Designing a minibinder against a bacterial cupin

Target cupin sequence: MTRNTRALSYCSVALISAVFSSFVTWQGSKLVAQDVAQTPPAGGNGQLLTQPLPDLPGREVRITLLDRAPGNSSPPHQHPGHHTFGYVIQGTYQFGVNNQPARILKAGDVFYEPPGAIHSVSRNASASEPLKIIVFMVADQRNPSTVNQ

Starting binder sequence: QPLSDEELERMIRRNFEQHKEAVENSPALRAAAEEAGDYIDDYEEFKEAQREYYRERGANAEELYV

In silico complex, binder last:
């Protein structure tokens, strides 16, 4: 995953050429801080990012690649204290929370699990194709990621 | 680390049973799968479709829920 470096606006234009040296150093530091790209482990699941949120103590963002075998289901579970968002990259996802009827989601579709909701149905609905999902969690550092039901 | 043959067989059997159960409990899901040509009710046929999945992923095929 590669992120474009954001150009920073210049608050003032220095007429001395030494300013260019400072700009290059500052941009270099920004590049390291902004472009954290992680390649998922070859052929499967991967933790892509864990980023504490300094202005929201006790919170962090987690981004995970889920890769599920055809037909595979997770047991019912919940994510206590966490906001869980998903984006289906590839495949067919049967998704249900609490007592709601499960829905079929496809590439491009999104979903949300509020904190403490029971992820009651989590299944690769294809008998032959992989399911890939990017999961984005605004996590509560004080709680476990997942609790089975 | 590579999955043993016994581990692989166990995972594929689990996936097959989960797939069967879901399809048996949802006529709409079964009809959609059949229309798409994505319904497999024979274990050996299902197993053949699974081999490429696990070959490509190895140990990273272990289940992760989020």
């Amino acid at each position: 995953m590669t992120r474009n470096t954001r150009a920073l606006s210049y608050c003032s234009v220095a007429l001395i050429s030494a300013v260019f040296s400072s700009f290059v150093t500052w941009q270099g530091s920004k590049l390291v801080a902004q472009d954290v790209a992680q390649t998922p482990p070859a052929g499967g699941n991967g933790q892509l990012l864990t980023q504490p949120l300094p202005d929201l103590p006790g919170r962090e963002v987690r981004i995970t690649l889920l890769d599920r075998a055809p037909g595979n289901s997770s047991p019912p579970h919940q994510h206590p204290g966490h906001h869980t968002f998903g984006y289906v990259i590839q495949g067919t996802y049967q998704f249900g929370v609490n007592n709601q009827p499960a829905r079929i989601l496809k590439a491009g579709d999104v979903f949300y699990e509020p904190p403490g909701a029971i992820h009651s149905v989590s299944r690769n609905a294809s008998a032959s194709e992989p399911l890939k999902i990017i999961v984005f969690m605004v996590a509560d550092q004080r709680n476990p990621s997942t609790v089975n039901q | 680390q590579p999955l043993s043959d016994e581990e692989l067989e166990r995972m594929i059997r689990r996936n097959f049973e989960q797939h069967k159960e879901a399809v048996e409990n949802s006529p709409a899901l079964r009809a959609a799968a059949e229309e798409a040509g994505d319904y497999i009710d024979d274990y050996e046929e299902f197993k053949e479709a699974q081999r490429e999945y696990y070959r490509e992923r190895g140990a990273n095929a272990e289940e992760l829920y989020v």

All structures and changes in binding described here are computed predictions, and none has been checked by experiment.

1. The starting design is the first template, the design on which edits are made and against which they are judged. Its Glu56, in helix 3, has no steady contact with the target. What does reversing the charge with E56K do? Prediction: The candidate ranks about the same, and the template stays. Lys56 finds no steady partner either, which probably explains the indifference to charge.

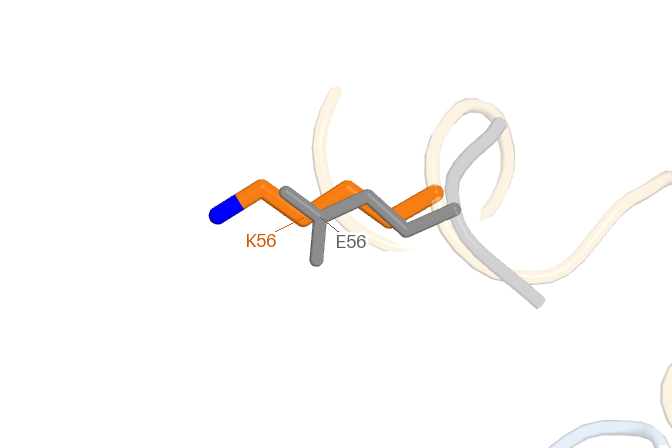
E56K, with no target residue near enough to draw; in close-ups the old side chain is gray, the new one orange and target residues blue. Each close-up shows one of several predicted models, with close polar atoms joined by dashes; some don't hold up in repeat predictions, and the text doesn't count them.

2. Binder Asn15, in helix 1, hydrogen-bonds to target Asn72, while binder Arg57, in helix 3, forms a salt bridge with target Asp67. What happens with N15Q and R57Q together? Prediction: Binding is expected to be far weaker, and neither edit is kept. The candidate cannot be placed reliably on the target, so its contacts are unknown. Both polar pairings may be disrupted, but the blame cannot be divided.

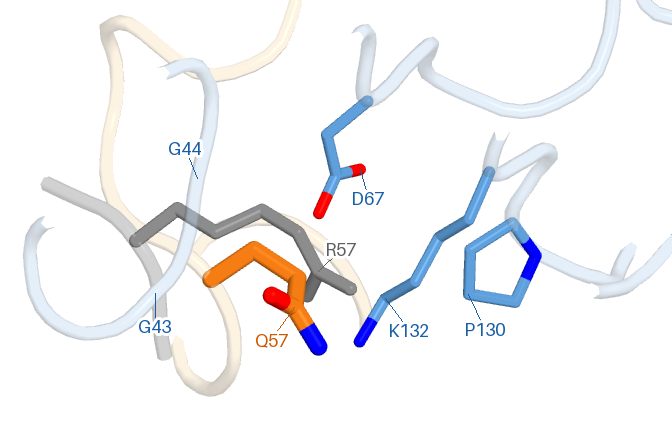
R57Q, overlaid on the template's pose, with target Gly43, Asp67, Pro130 and Lys132.

3. In helix 1, His19 rests against target Ala127, and binder Ala22 against target Arg123. How does a candidate with H19F and A22G fare? Prediction: It ranks higher and becomes the template. Phe19 spreads across target Gly71, Ser126 and Ala127, Gly22 only grazes the arginine, and binder Leu29 gains contact with target Ala125. The larger, nonpolar ring may cover these small loop residues better, although neither edit is tested alone.

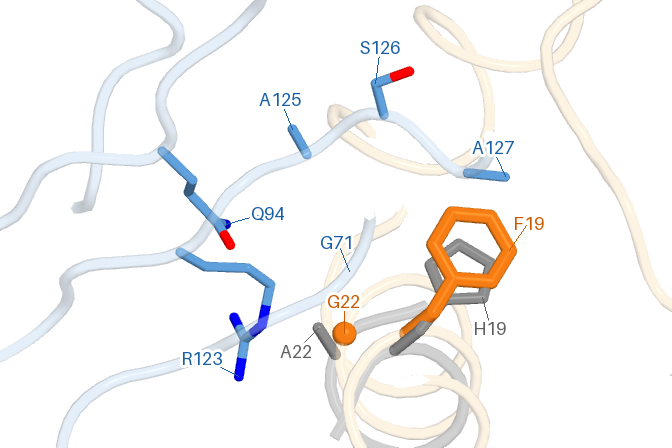
H19F and A22G with target Gly71, Arg123, Ala125, Ser126 and Ala127.

4. Besides pairing with target Asp67, the binder's Arg57 lies against target Gly43 and near the like charge of target Lys132. What follows from R57S? Prediction: The edit is predicted to impair binding and is dropped. Ser57 still touches Gly43 and makes a backbone hydrogen bond with it, but the salt bridge is gone, and the binder's tail loses contacts with target Met137 and Thr146. Reaching Asp67 seems to be worth more than escaping the nearby lysine.

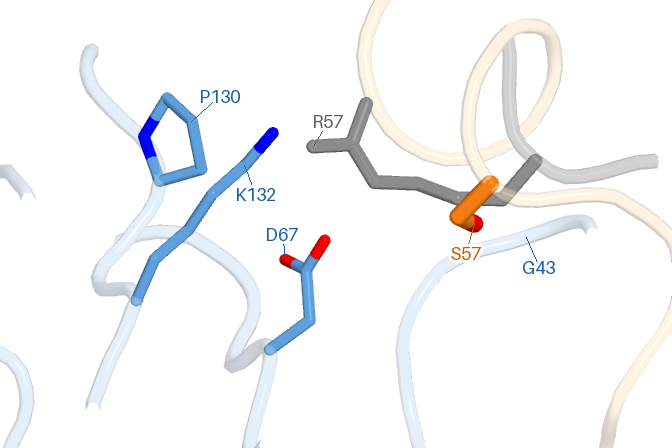
R57S with target Gly43, Asp67, Pro130 and Lys132.

5. Glu63, in the binder's tail, only brushes target Asn45 and Asn72. Does E63S make a difference? Prediction: The ranking hardly moves, so the template keeps its glutamate. Ser63 retains just a faint touch on Asn45. With so little contact before or after, there is presumably little to gain or lose.

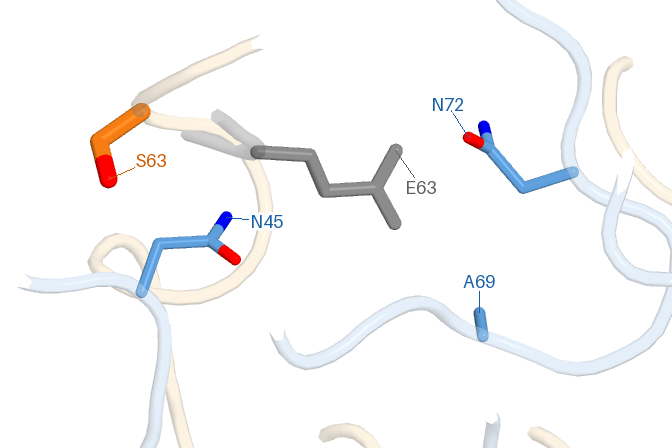
E63S with target Asn45, Ala69 and Asn72.

6. Tyr53, in helix 3, lies along target Asp67 through Pro70 and against target Pro130, hydrogen-bonding to Asp67 and the neighboring backbone. One turn along the binder, Arg57 pairs with the same aspartate. What do Y53V and R57D do together? Prediction: They are predicted to destabilize the complex greatly and are discarded. No trustworthy bound arrangement emerges. Valine lacks tyrosine's reach and hydroxyl, and the new aspartate would face a like charge, so either edit could contribute.

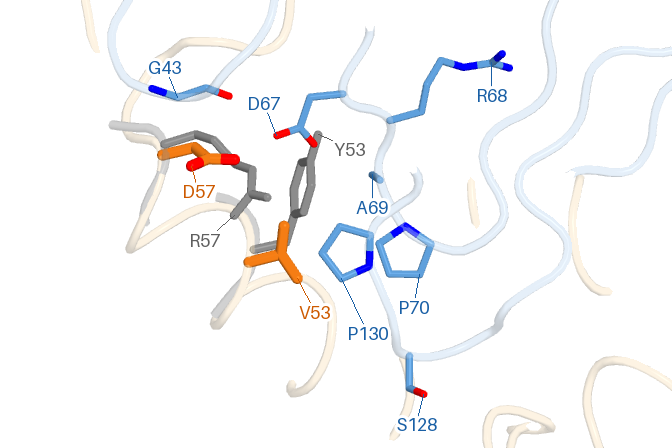
Y53V and R57D, overlaid on the template's pose, with target Asp67, Arg68, Ala69, Pro70 and Pro130.

7. Gln50, also in helix 3, hydrogen-bonds to the backbone of target Pro70. What if Q50N shortens the side chain by one carbon? Prediction: Modelled binding is stronger, and the edit joins the template. Asn50 rests on Pro70 and hydrogen-bonds to the backbone of target Ala127, while binder Phe46 also gains contact with Pro70. The shorter amide appears to fit better between these two target loops.

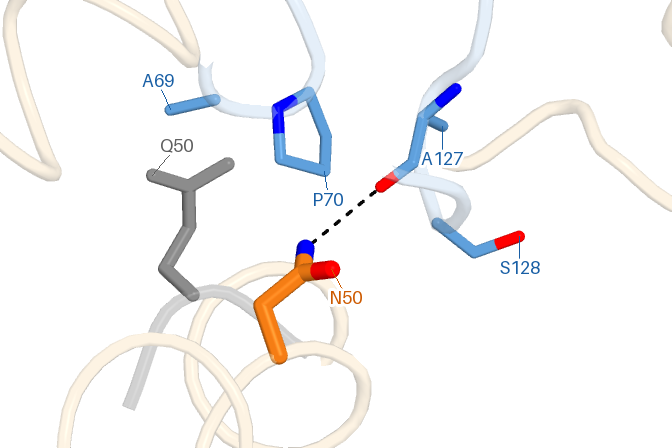
Q50N with target Ala69, Pro70, Ala127 and Ser128.

8. Ala33, in the binder's helix 2, makes no lasting contact with the target. What comes of enlarging it with A33L? Prediction: The edit is predicted to stabilize the complex and is carried forward. Leu33 only skims target Ala125, so the contacts do not really explain the gain. Better packing within the binder is one possibility.

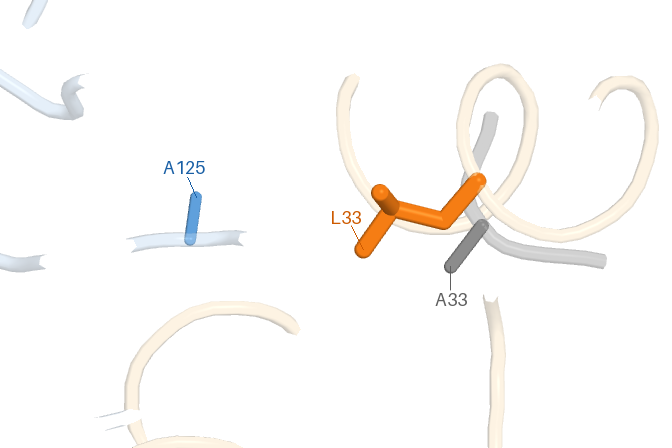
A33L with target Ala125.

9. The binder's Tyr53 still covers target Asp67 through Pro70 and Pro130, with hydrogen bonds to Asp67 and the Ala69 backbone. How does Y53E fare as a single edit? Prediction: The candidate ranks far lower, and tyrosine stays. Glu53 scarcely reaches the two prolines and makes none of the old hydrogen bonds. Binder Tyr54 and Arg57 pick up bonds to the target backbone, but these apparently cannot replace the ring's broad contact. A negative charge near Asp67 may add to the cost.

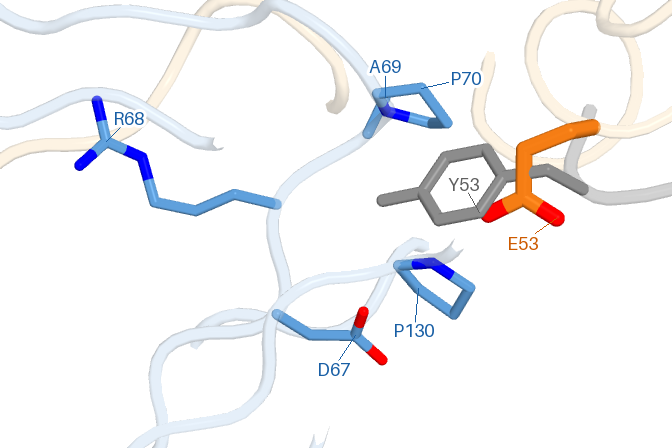
Y53E with target Asp67, Arg68, Ala69, Pro70 and Pro130.

10. Ile40, in the binder loop between helices 2 and 3, leans on target Ala127. What is the effect of the smaller, more polar side chain in I40T? Prediction: Computed binding is essentially unchanged, and the edit is not adopted. Thr40 keeps only a light touch on Ala127. Contacts shift elsewhere, with binder Asn50 moving its hydrogen bond from Ala127 to target Pro70 and binder Gln18 gaining one to target Asn72, so gains and losses may cancel.

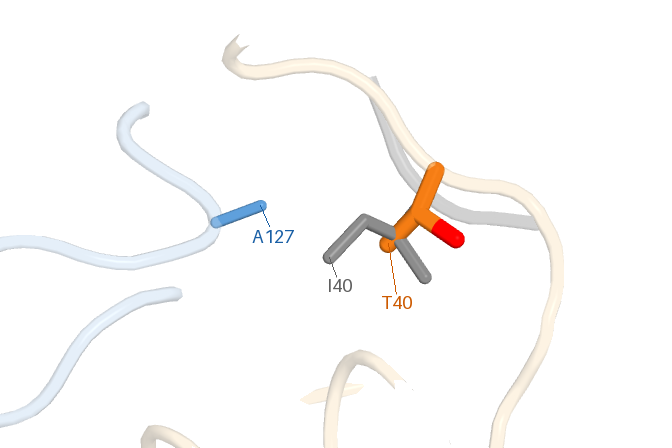
I40T with target Ala127.

11. Leu29, in helix 2, sits against target Ile104 and Ala125, while binder Ala49, in helix 3, just reaches target Ser128. Where do L29K and A49I leave the candidate? Prediction: It ranks lower, and both edits are dropped. Ile49 makes fuller contact with Ser128. Lys29 trades its nonpolar contacts for a hydrogen bond to target Gln94 and brings a positive charge close to target Arg123. That trade is the likelier cause, though the pair does not isolate it.

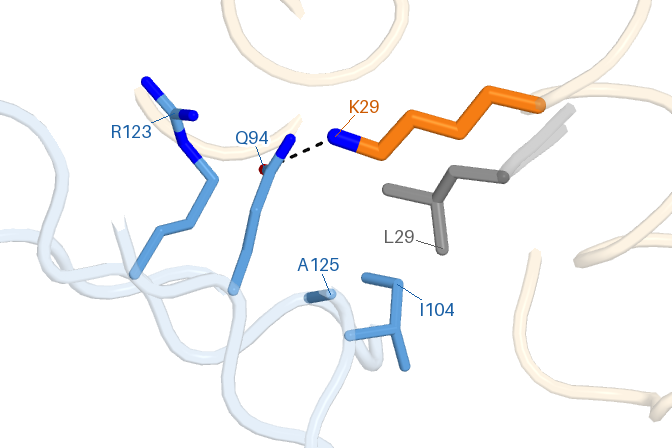
L29K with target Gln94, Ile104, Arg123 and Ala125.

12. In the current template, the tail residue Glu63 touches target Asn72 and hydrogen-bonds to it. What does E63T change? Prediction: The candidate is about level with the template, which is retained. Thr63 preserves the hydrogen bond and touches target Arg68. The backbone of binder Val66 gains hydrogen bonds to target His77 and His119, while its contact with target Met137 lapses. The tail seems to have several comparable ways to settle.

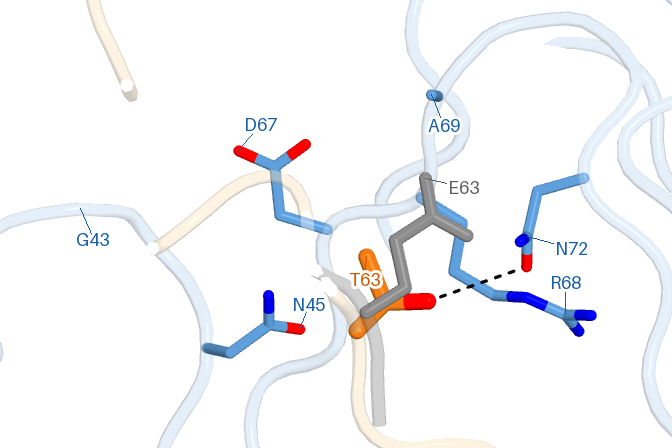
E63T with target Asn45, Asp67, Arg68 and Asn72.

13. Neither Glu17, in the binder's helix 1, nor Ala61, in its tail, has a steady partner on the target. What results from combining E17A and A61P? Prediction: No appreciable change in binding is expected, and neither edit is kept. Both new residues also lack steady contacts. Binder Arg57 loses its salt bridge to target Asp67 without evident cost, which suggests that the arginine's value rests on more than that one interaction.

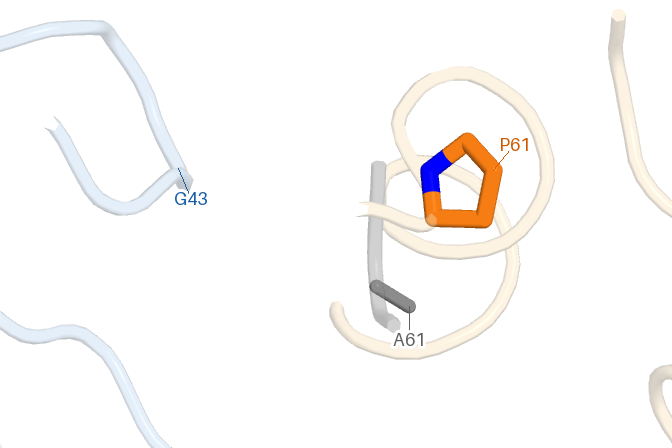
A61P with target Gly43.

14. Asp38, in the binder loop after helix 2, hydrogen-bonds to target Ser126 and Ser128 and to the backbone of target Ala127 and Ser128. What happens when D38L puts a nonpolar side chain of similar shape there? Prediction: The edit is predicted to impair binding severely, so aspartate remains. Leu38 makes only glancing contact with target Ser126 through Glu129. A carboxylate can accept several hydrogen bonds from hydroxyls and backbone amides, whereas leucine's side chain accepts none, which probably accounts for the loss.

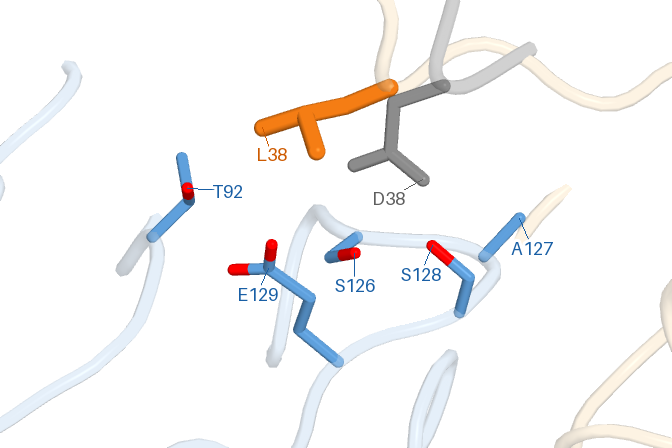
D38L with target Ser126, Ala127, Ser128 and Glu129.

15. The binder's Asn50 touches target Pro70 and hydrogen-bonds to the backbone of target Ala127. How does another small polar residue, introduced by N50T, compare? Prediction: Modelled binding is weaker, and the template keeps asparagine. Thr50 holds on to Pro70 but lacks the hydrogen bond. Its hydroxyl may be too close to the helix to reach the target backbone as an amide can.

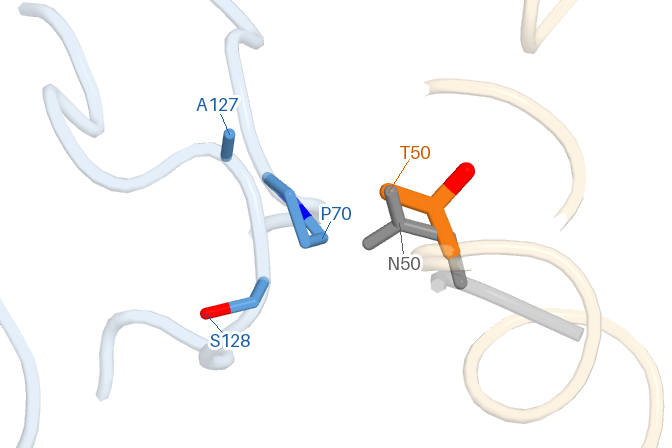
N50T with target Pro70, Ala127 and Ser128.

16. Gln18, in helix 1, lies against target Ser73 and hydrogen-bonds to that residue's backbone, while its own backbone bonds to target Arg123. What does shortening it with Q18N do? Prediction: The two designs rank about equally, and the template stands. Asn18 loses the hydrogen bond to Ser73 but keeps the other two contacts, suggesting that the lost bond contributes little.

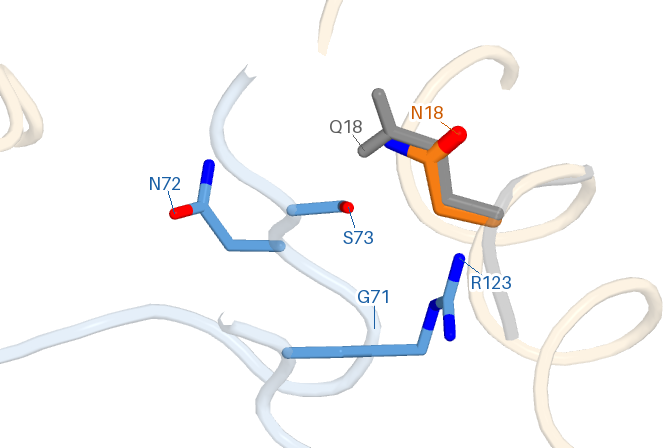
Q18N with target Gly71, Asn72, Ser73 and Arg123.

17. The binder's Glu63 still touches and hydrogen-bonds to target Asn72. What does a long nonpolar side chain bring through E63M? Prediction: The edit is predicted neither to stabilize nor to destabilize the complex appreciably, and it is not adopted. Met63 leaves Asn72 and settles against target Asn45, Leu66 and Arg68. The new packing may simply offset the lost polar contact.

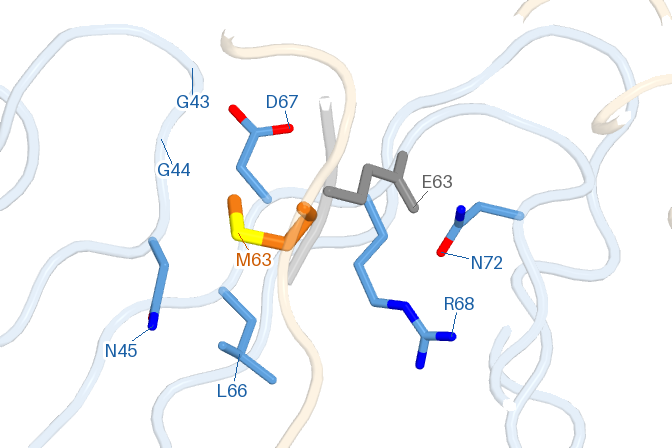
E63M with target Asn45, Leu66, Arg68 and Asn72.

The best design overall is candidate 8, which carries H19F, A22G, A33L and Q50N. It ranks far higher than the starting design, and its interface is modelled with confidence.

Final binder sequence: QPLSDEELERMIRRNFEQFKEGVENSPALRAALEEAGDYIDDYEEFKEANREYYRERGANAEELYV

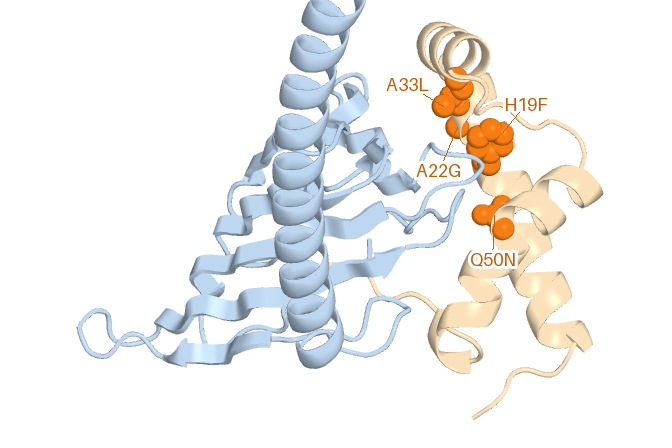
The whole final complex, with the target pale blue, the binder pale orange and the side chains that differ from the start as orange spheres.

What does this target want from a binder? The predictions most strongly favor keeping two binder residues: Asp38, whose carboxylate gathers hydrogen bonds from the target's Ser126 to Ser128 loop, and Tyr53, whose ring and hydroxyl engage target Asp67 through Pro70. At binder position 50 they favor a short amide between those two stretches, with asparagine ahead of both glutamine and threonine. At position 57 they favor the long, positive arginine beside target Asp67.

The predictions also favor leucine at binder position 33, for unclear reasons, and Phe19 with Gly22 as a pair. A nonpolar residue at position 29, facing target Ile104 and Ala125, looks preferable, though that too rests on a double edit. Binder positions 17, 18, 40, 56, 61 and 63 tolerate the edits tried. The binder's Tyr65 and Val66 make broad modelled contact, but their importance is untested. The changes to avoid, by these predictions, are a nonpolar residue in place of Asp38, an acid in place of the Tyr53 ring, a short side chain at position 57 and, more tentatively, a positive charge at position 29 next to target Arg123.